# Substitutions in a minibinder against an HTH arsR-type domain-containing protein

The site on this HTH arsR-type domain-containing protein posed a mixed chemical problem. Nonpolar side chains lay beside positively charged lysines and exposed backbone, so a binder had to cover a greasy surface while accommodating polar groups that would otherwise face water.

Target sequence: MGASKSEFFSEQQNELASLFKAISHPARVAIIEYLLKVDSCICGDIVNELPLAQPTVSQHLKELKNVGIIKGNIEGTAICYCLNPDTMKKLESYFSGISSELKSKCC

Starting 71-residue binder: NAAIIRRRLRRNRRRYRAQANQILRIAEQQEQQLEGEEEEEQLQQQVEDAILDIQVGYQHTRRYLLRLLRQ

Folding the sequences together gives this model.
């Protein structure tokens, strides 16, 4: 069994790859877009609030939470999920950096 | 029958609350035994995942029963 690919890459490269993997599903894109339309958080009736009819909604939420795209907060006996703006800023900064580099390196 | 469905709704809610409270109580006991920030974070993630699972199950059953009640 060979070495893990994560050992050959920087911590930032592995983190970004994990973030991209977590958002590379249409259902998870839909969850993110829905959270942006509401008050950034879903509390209470998660199954009824999300525009997903699939029985795997909890797995999609866990995938986003595991990489920090959303944060869970337990309130009483229920959990709320909110978008994590710090994680979104990391993604924004990465792509902004690429755009800036491309402008300086011209065709 | 509406009376039967409403009884199931109450039972479903009580079951959910009992399950969630048990998870939280056990987690508090386990947290007292942990040493280190990483172990506490891992426990917190496990608790959140467990609460989500029972919450989704509760909400699915509740939605089904409410639909029956409207018939």
């Amino acid at each position: 069994m060979g070495a893990s690919k994560s050992e050959f890459f920087s911590e930032q490269q592995n983190e970004l790859a994990s973030l991209f993997k977590a958002i590379s599903h249409p259902a998870r894109v839909a969850i993110i877009e829905y959270l942006l339309k509401v008050d950034s958080c879903i509390c209470g009736d998660i199954v009824n609030e999300l525009p997903l009819a699939q029985p795997t909604v909890s797995q999609h939420l866990k995938e986003l939470k595991n990489v920090g795209i959303i944060k869970g907060n337990i309130e009483g006996t229920a959990i709320c999920y909110c978008l994590n703006p710090d994680t979104m800023k990391k993604l924004e900064s990465y792509f902004s950096g690429i755009s800036s580099e491309l402008k300086s390196k011209c065709c | 029958n509406a009376a039967i469905i409403r009884r199931r709704l109450r039972r479903n809610r009580r079951r959910y609350r009992a399950q969630a409270n048990q998870i939280l109580r056990i987690a508090e006991q386990q947290e007292q035994q942990l040493e280190g920030e990483e172990e506490e974070e891992q426990l917190q993630q496990q608790v959140e995942d467990a609460i989500l699972d029972i919450q989704v199950g509760y909400q699915h059953t509740r939605r089904y029963l409410l639909r029956l009640l409207r018939q």

All structures and outcomes here came from a prediction model, not from experiments.

At the start, binder helix 2 set nonpolar side chains against target V47, L61, I79 and Y81, and acidic ones against target K62 and K65. Helix 1 met target I74 and T77. Each mutant was made from the best design so far and compared with it.

## E48G and D53H

In binder helix 2, E48 formed a salt bridge with target K65 and rested against G72, I74 and I79, while D53 paired with target K62. By the model, the mutant was far less likely to bind. It had no reliable placement, plausibly because two charge pairs were removed and glycine loosened the helix.

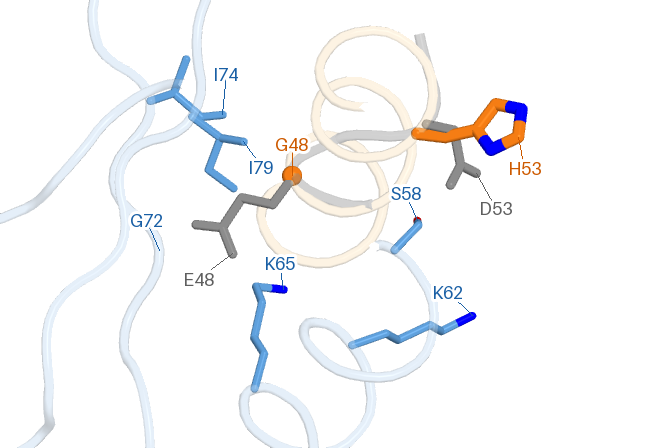
E48G and D53H near target K62, K65 and I79, with old side chains gray, new ones orange and target residues blue. Here and below, any dashes link polar atoms that lie close in one sampled model; the discussion ignores those that don't recur across predictions.

## Y16F and V56E

Binder Y16, in helix 1, hydrogen-bonded to the backbone of target T77, and V56, in helix 2, touched target V47. The model rated binding much less likely and could not settle on a complex. Phenylalanine lacks the hydrogen-bonding hydroxyl, and glutamate brought charge to a nonpolar contact; either could have been responsible.

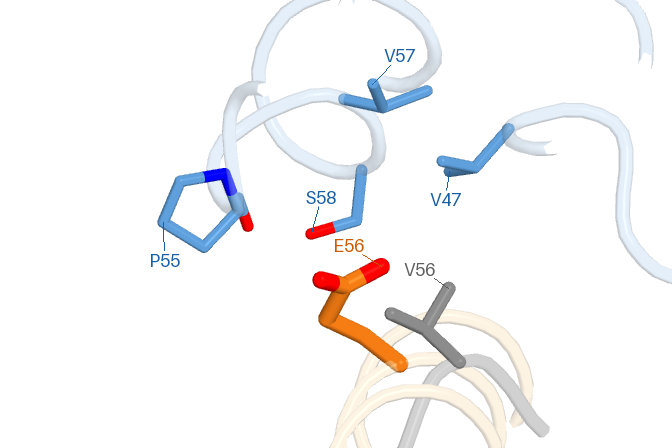
V56E beside target V47, P55, V57 and S58.

## L52H and D53P

Binder L52 nestled among target S58, L61, K62, I79 and Y81, next to the D53 salt bridge with target K62. This mutant was less likely to bind, by the model, and its position was uncertain. Histidine was probably too polar for the pocket, and proline may have distorted helix 2.

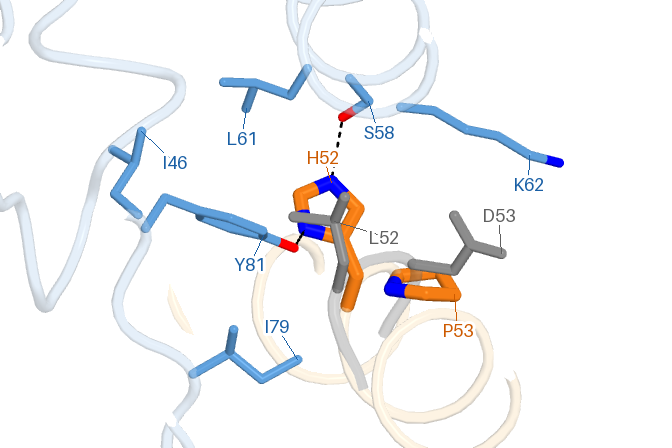
L52H and D53P among target S58, L61, K62, I79 and Y81.

## I51Y and L52M

Binder I51 lay against target A78 and I79, and L52 filled the adjoining pocket. Predicted binding became less likely, with no dependable arrangement of the chains. Both replacements were still largely hydrophobic, which suggested that shape mattered too.

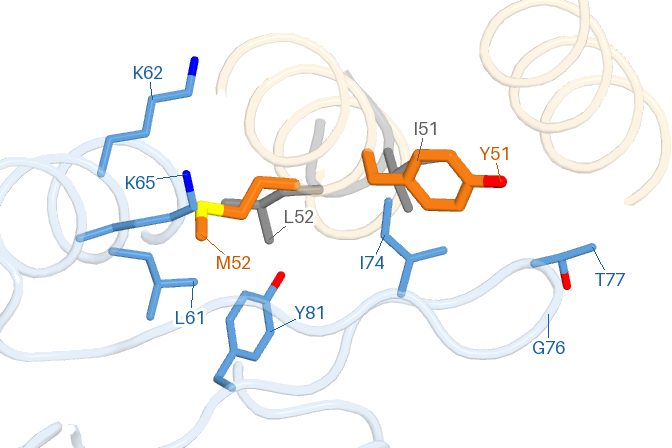
I51Y and L52M near target L61, K62, I74, T77 and Y81.

## Y16N and L24T

Both substitutions fell in binder helix 1, where Y16 bonded to the target T77 backbone and L24 contacted target I74. The mutant was far less likely to bind in the model's view. Its contacts could not be assigned, but the shorter side chains may have failed to reach the target.

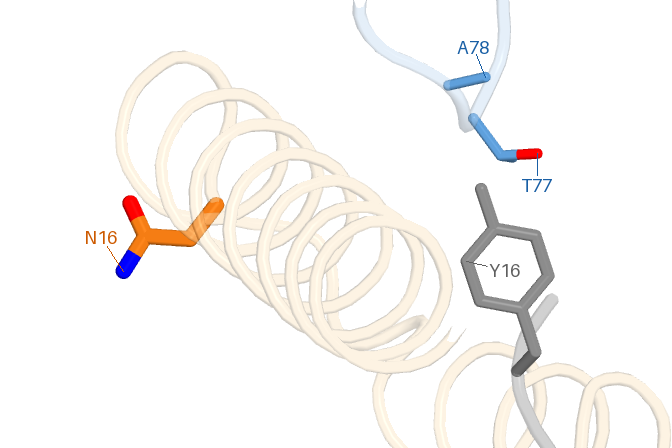
Y16N laid onto the earlier design's pose, beside target T77 and A78.

## D53V and R63K

Binder D53 paired with target K62, while R63, farther along helix 2, only grazed target V47 and N48. The modelled likelihood of binding fell sharply, and no trustworthy complex emerged. Losing the salt bridge seemed a likelier cause than exchanging two positive residues, though this mutant did not separate them.

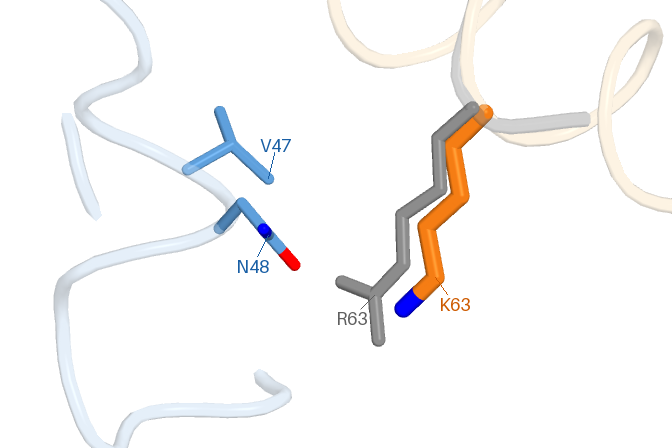
R63K overlaid on the earlier design's pose, near target V47 and N48.

## D53Q and Q59H

Binder D53 supplied a negative charge to target K62, and Q59 hydrogen-bonded to the target G44 backbone while touching V47. The model judged the mutant less likely to bind and left its placement unresolved. Glutamine could not form the salt bridge, and a histidine ring may have missed the backbone bond.

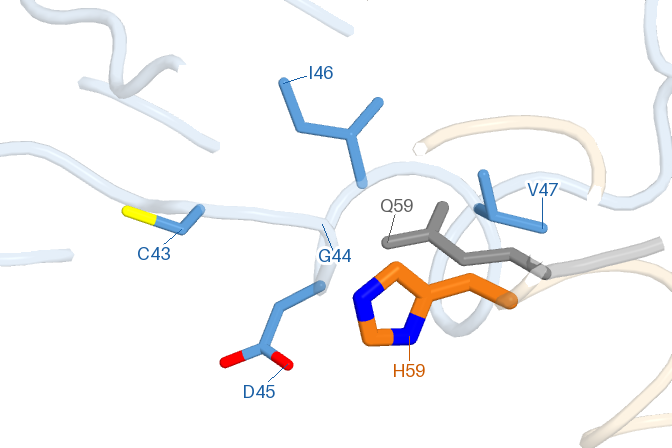
Q59H beside target G44, D45, I46 and V47.

## Q55M and V56L

Binder Q55 touched target A78 and hydrogen-bonded to the I79 backbone, while V56 met target V47. Binding was less likely by the model, which found no convincing fit. Methionine probably left the strand's backbone without a partner, and leucine may have crowded its neighbours.

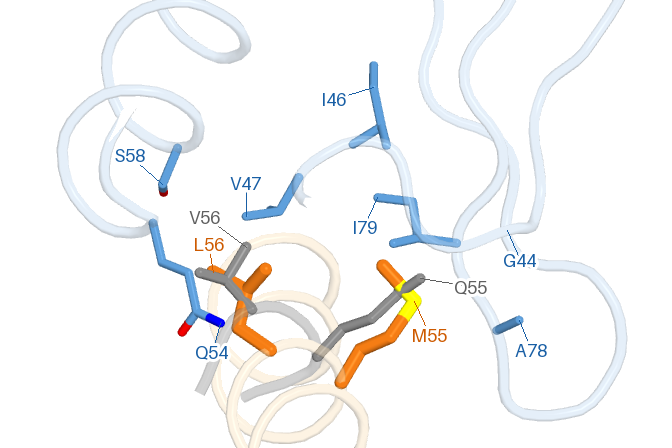
Q55M and V56L near target G44, V47, S58, A78 and I79.

## I51Q and D53V

Binder I51 covered target A78 and I79, and D53 faced target K62. The mutant came out far less likely to bind, with no reliable modelled interface. A polar group at a greasy contact and a greasy group opposite a charge were both plausible mismatches.

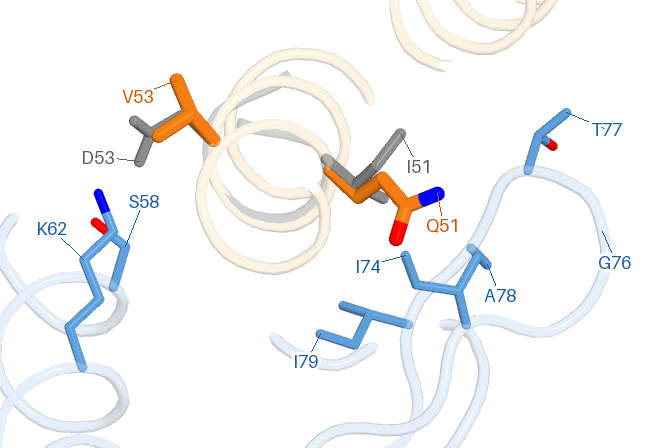
I51Q and D53V laid onto the earlier design's pose, near target K62, A78 and I79.

## N21L and R63K

Binder N21, in helix 1, brushed target T77, and R63 made similarly faint contact with target V47 and N48. By the model, this mutant was more likely to bind, and it replaced the start as the best design so far, carrying both substitutions forward.

L21 now rested against target T77, while K63 stayed at the margin. Elsewhere, binder D53 gained a hydrogen bond to target S58, and V56 gained contact with target V57. Slightly closer seating may have helped, but neither substitution could be credited alone. Tolerance of K63 here also pointed to D53V as the problem in their earlier pairing.

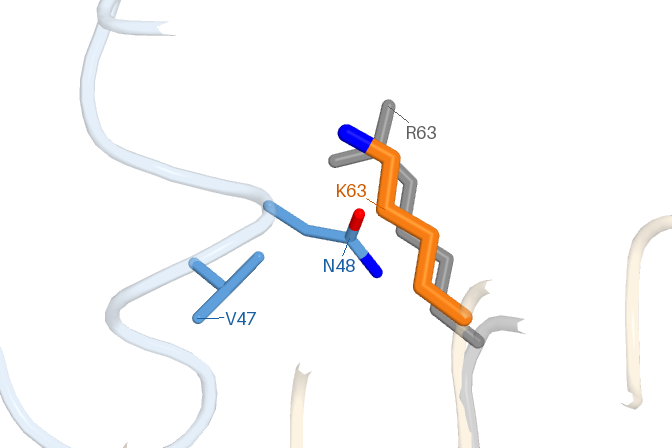
R63K beside target V47 and N48.

## D49P and R62F

In binder helix 2, D49 touched target K62 and formed a salt bridge with K65, while R62 paired with target D45. The model found binding far less likely and gave no credible placement. Both salt bridges were forfeited, and proline, lacking a backbone NH, probably disrupted the helix.

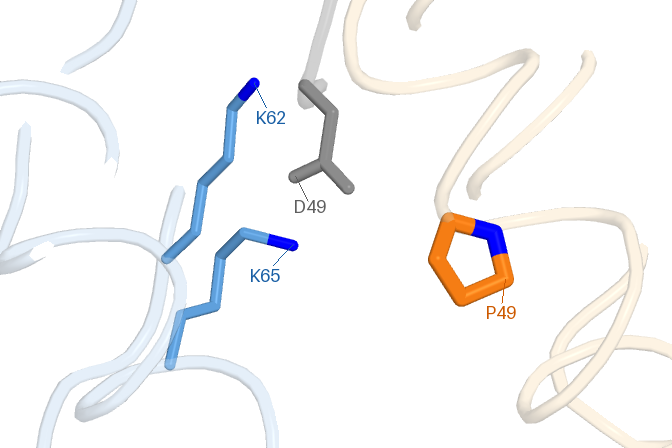
D49P overlaid on the earlier design's pose, beside target K62 and K65.

## E48S and D49N

Binder E48 and D49 both formed salt bridges with target K65, and E48 also lay along target I74 and I79. Their replacement made the design much less likely to bind, by the model. No firm interface was predicted, suggesting that neutral polar groups could not stand in for this acidic pair.

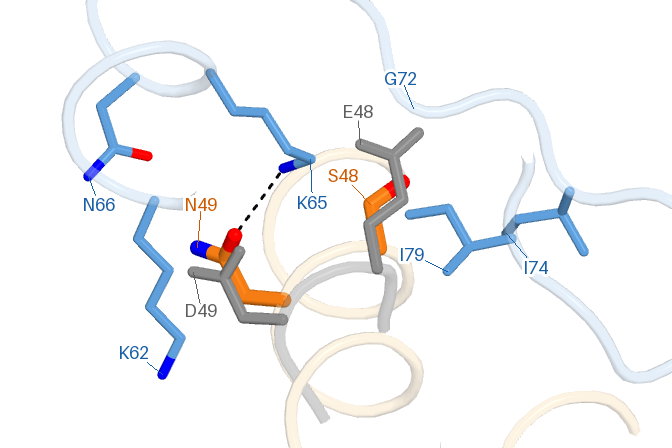
E48S and D49N near target K62, K65, I74 and I79.

## L24M and R62M

Binder L24 by now only skimmed target I74 and G76, and R62 held its salt bridge to target D45. The mutant was predicted less likely to bind. M24 settled against target T77, but M62 kept no consistent contact. The lost charge pair may have outweighed the added nonpolar contact.

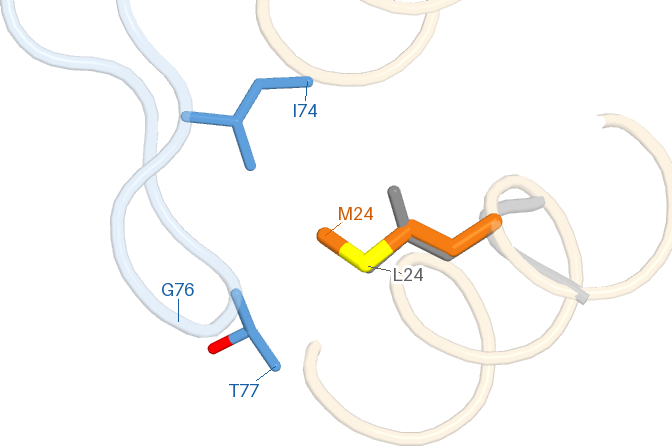
L24M beside target I74, G76 and T77.

## D53L and Q59A

Binder D53 bonded to target S58 and K62. Q59 hydrogen-bonded to the backbone of target G44, I46 and V47 and leaned on D45 and V47. Binding became far less likely by the model, and the geometry was uncertain. Neither new side chain could form hydrogen bonds, which probably cost two polar attachment points at once.

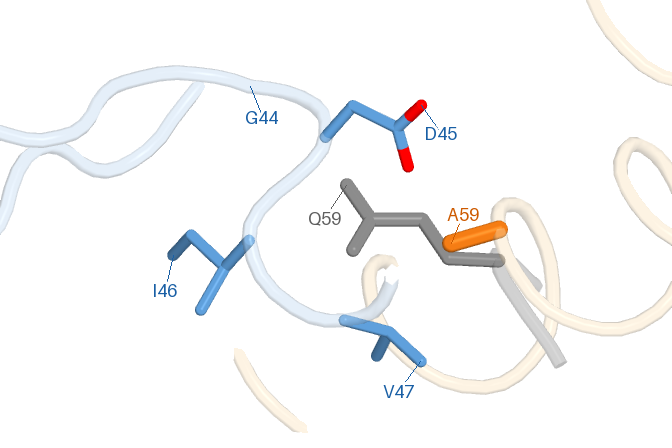
Q59A beside target G44, D45, I46 and V47.

## D53E and Q59W

Binder D53 again began with its bonds to target S58 and K62, and Q59 with its bonds to the target backbone. The model rated this mutant less likely to bind. E53 preserved both the hydrogen bond and the salt bridge, whereas W59 lay against target G44 and V47 without the backbone bonds. Their loss was the more visible explanation, although the longer acid could also have contributed.

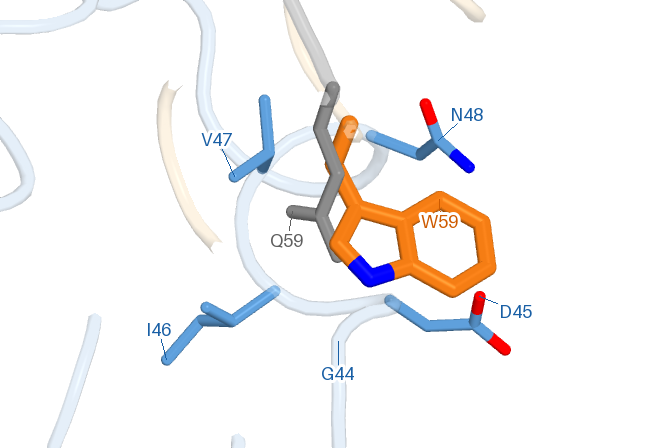
Q59W near target G44, D45, I46, V47 and N48.

## D49W and D53N

Binder D49 paired with target K65, and D53 engaged target S58 and K62. The predicted chance of binding dropped. W49 lay across both lysines, while N53 scarcely reached target S58 and K62. Binder Q45 also lost its hydrogen bond to target K65, and V56 lost a contact with target S58. Covering the lysines apparently did not make up for leaving their charges unmatched.

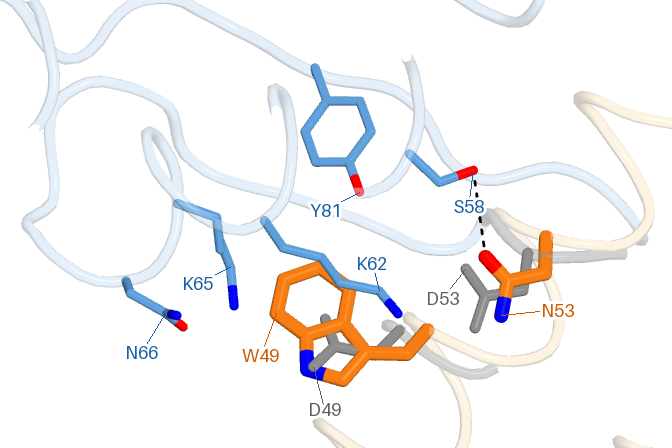
D49W and D53N near target S58, K62 and K65.

## R17N and L21F

In binder helix 1, R17 had no lasting target contact, and L21 rested on target T77. The mutant was about as likely to bind, by the model, and was not carried forward. N17 grazed target T77, F21 made no stable contact, and binder D53 and V56 lost their interactions with target S58. Those interactions, like that of L21, therefore seemed dispensable.

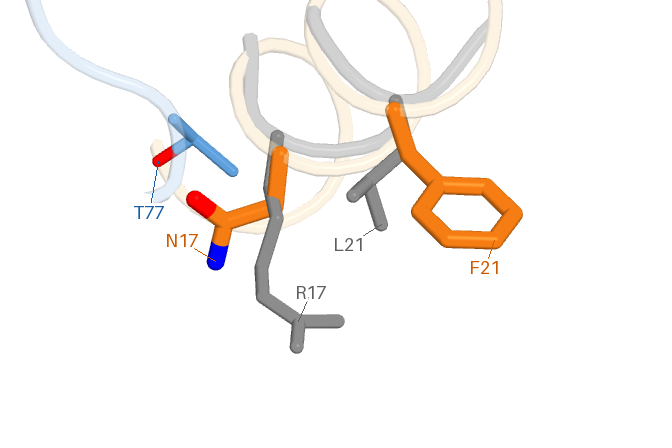
R17N and L21F beside target T77.

## L21N and Q45S

Binder L21, which touched target T77, reverted to asparagine, and Q45, which hydrogen-bonded to target K65 from helix 2, became serine. The model found this mutant far more likely to bind. It became the best design so far, keeping both substitutions along with K63.

S45 hydrogen-bonded to target K65 through both its side chain and its backbone, while N21 only brushed target T77. Binder E48 regained contact with target G72, and D53 and V56 lost their interactions with target S58. The small serine may have let the lysine approach the helix backbone, although its effect was not isolated from the reversion.

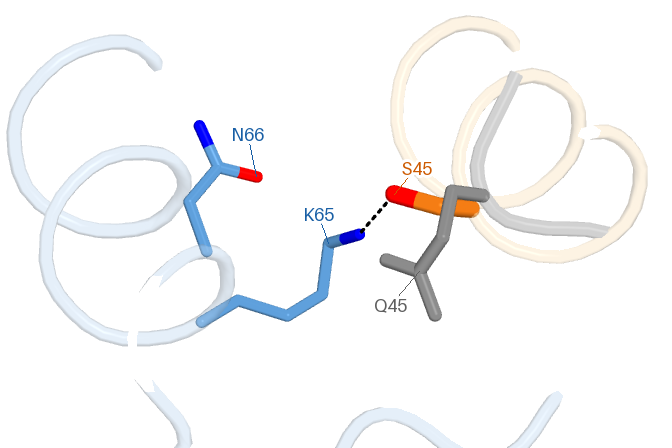
Q45S beside target K65 and N66.

## E48S and D49E

Binder E48 lay along target K65, G72, I74 and I79, D49 touched target K62, and both acids formed salt bridges with K65. By the model, the mutant was much less likely to bind, and it could not be placed with confidence. A longer acid at binder position 49 apparently could not compensate for the charge and reach removed at 48.

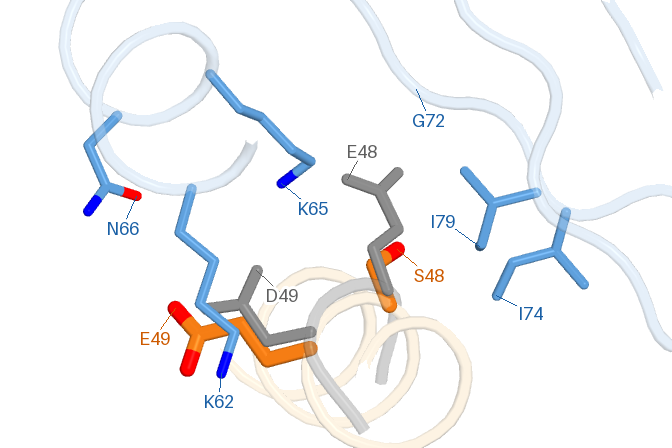
E48S and D49E near target K62, K65, G72, I74 and I79.

## The final design and what the predictions favored

The best design overall was the L21N and Q45S mutant. It differed from the start only by Q45S and R63K, had a confidently predicted interface, and was far more likely to bind, by the model.

Final sequence: NAAIIRRRLRRNRRRYRAQANQILRIAEQQEQQLEGEEEEEQLQSQVEDAILDIQVGYQHTRKYLLRLLRQ

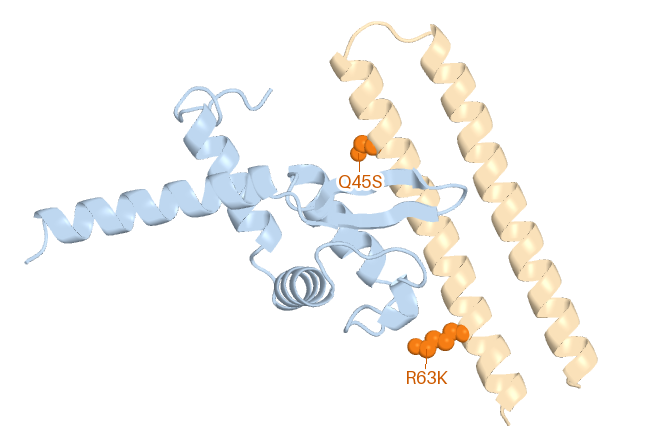
The whole final complex, with the target pale blue, the binder pale orange and side chains that differ from the start as orange spheres.

Because substitutions came in pairs, preferences at single positions remained inferences. The predictions favored an interface carried by binder helix 2, with a compact aliphatic centre: I51 against target A78 and I79, L52 in the pocket by target L61 and Y81, and V56 against target V57.

Around that centre, they favored matched charges and hydrogen bonds. Binder E48 and D49 paired with target K65, D53 with target K62, and R62 with target D45, while a small polar serine at binder position 45 gave K65 another partner. The amides of binder Q55 and Q59 bonded to exposed target backbone. On helix 1, Y16 did the same at target T77, flanked by nonpolar A20 and L24. Binder positions 17, 21 and 63 appeared more tolerant.

The predictions argued against neutralizing the salt bridges, putting proline or glycine into helix 2, adding polarity or bulk to the aliphatic centre, and exchanging side chains that bonded to the target's backbone for ones that merely covered it.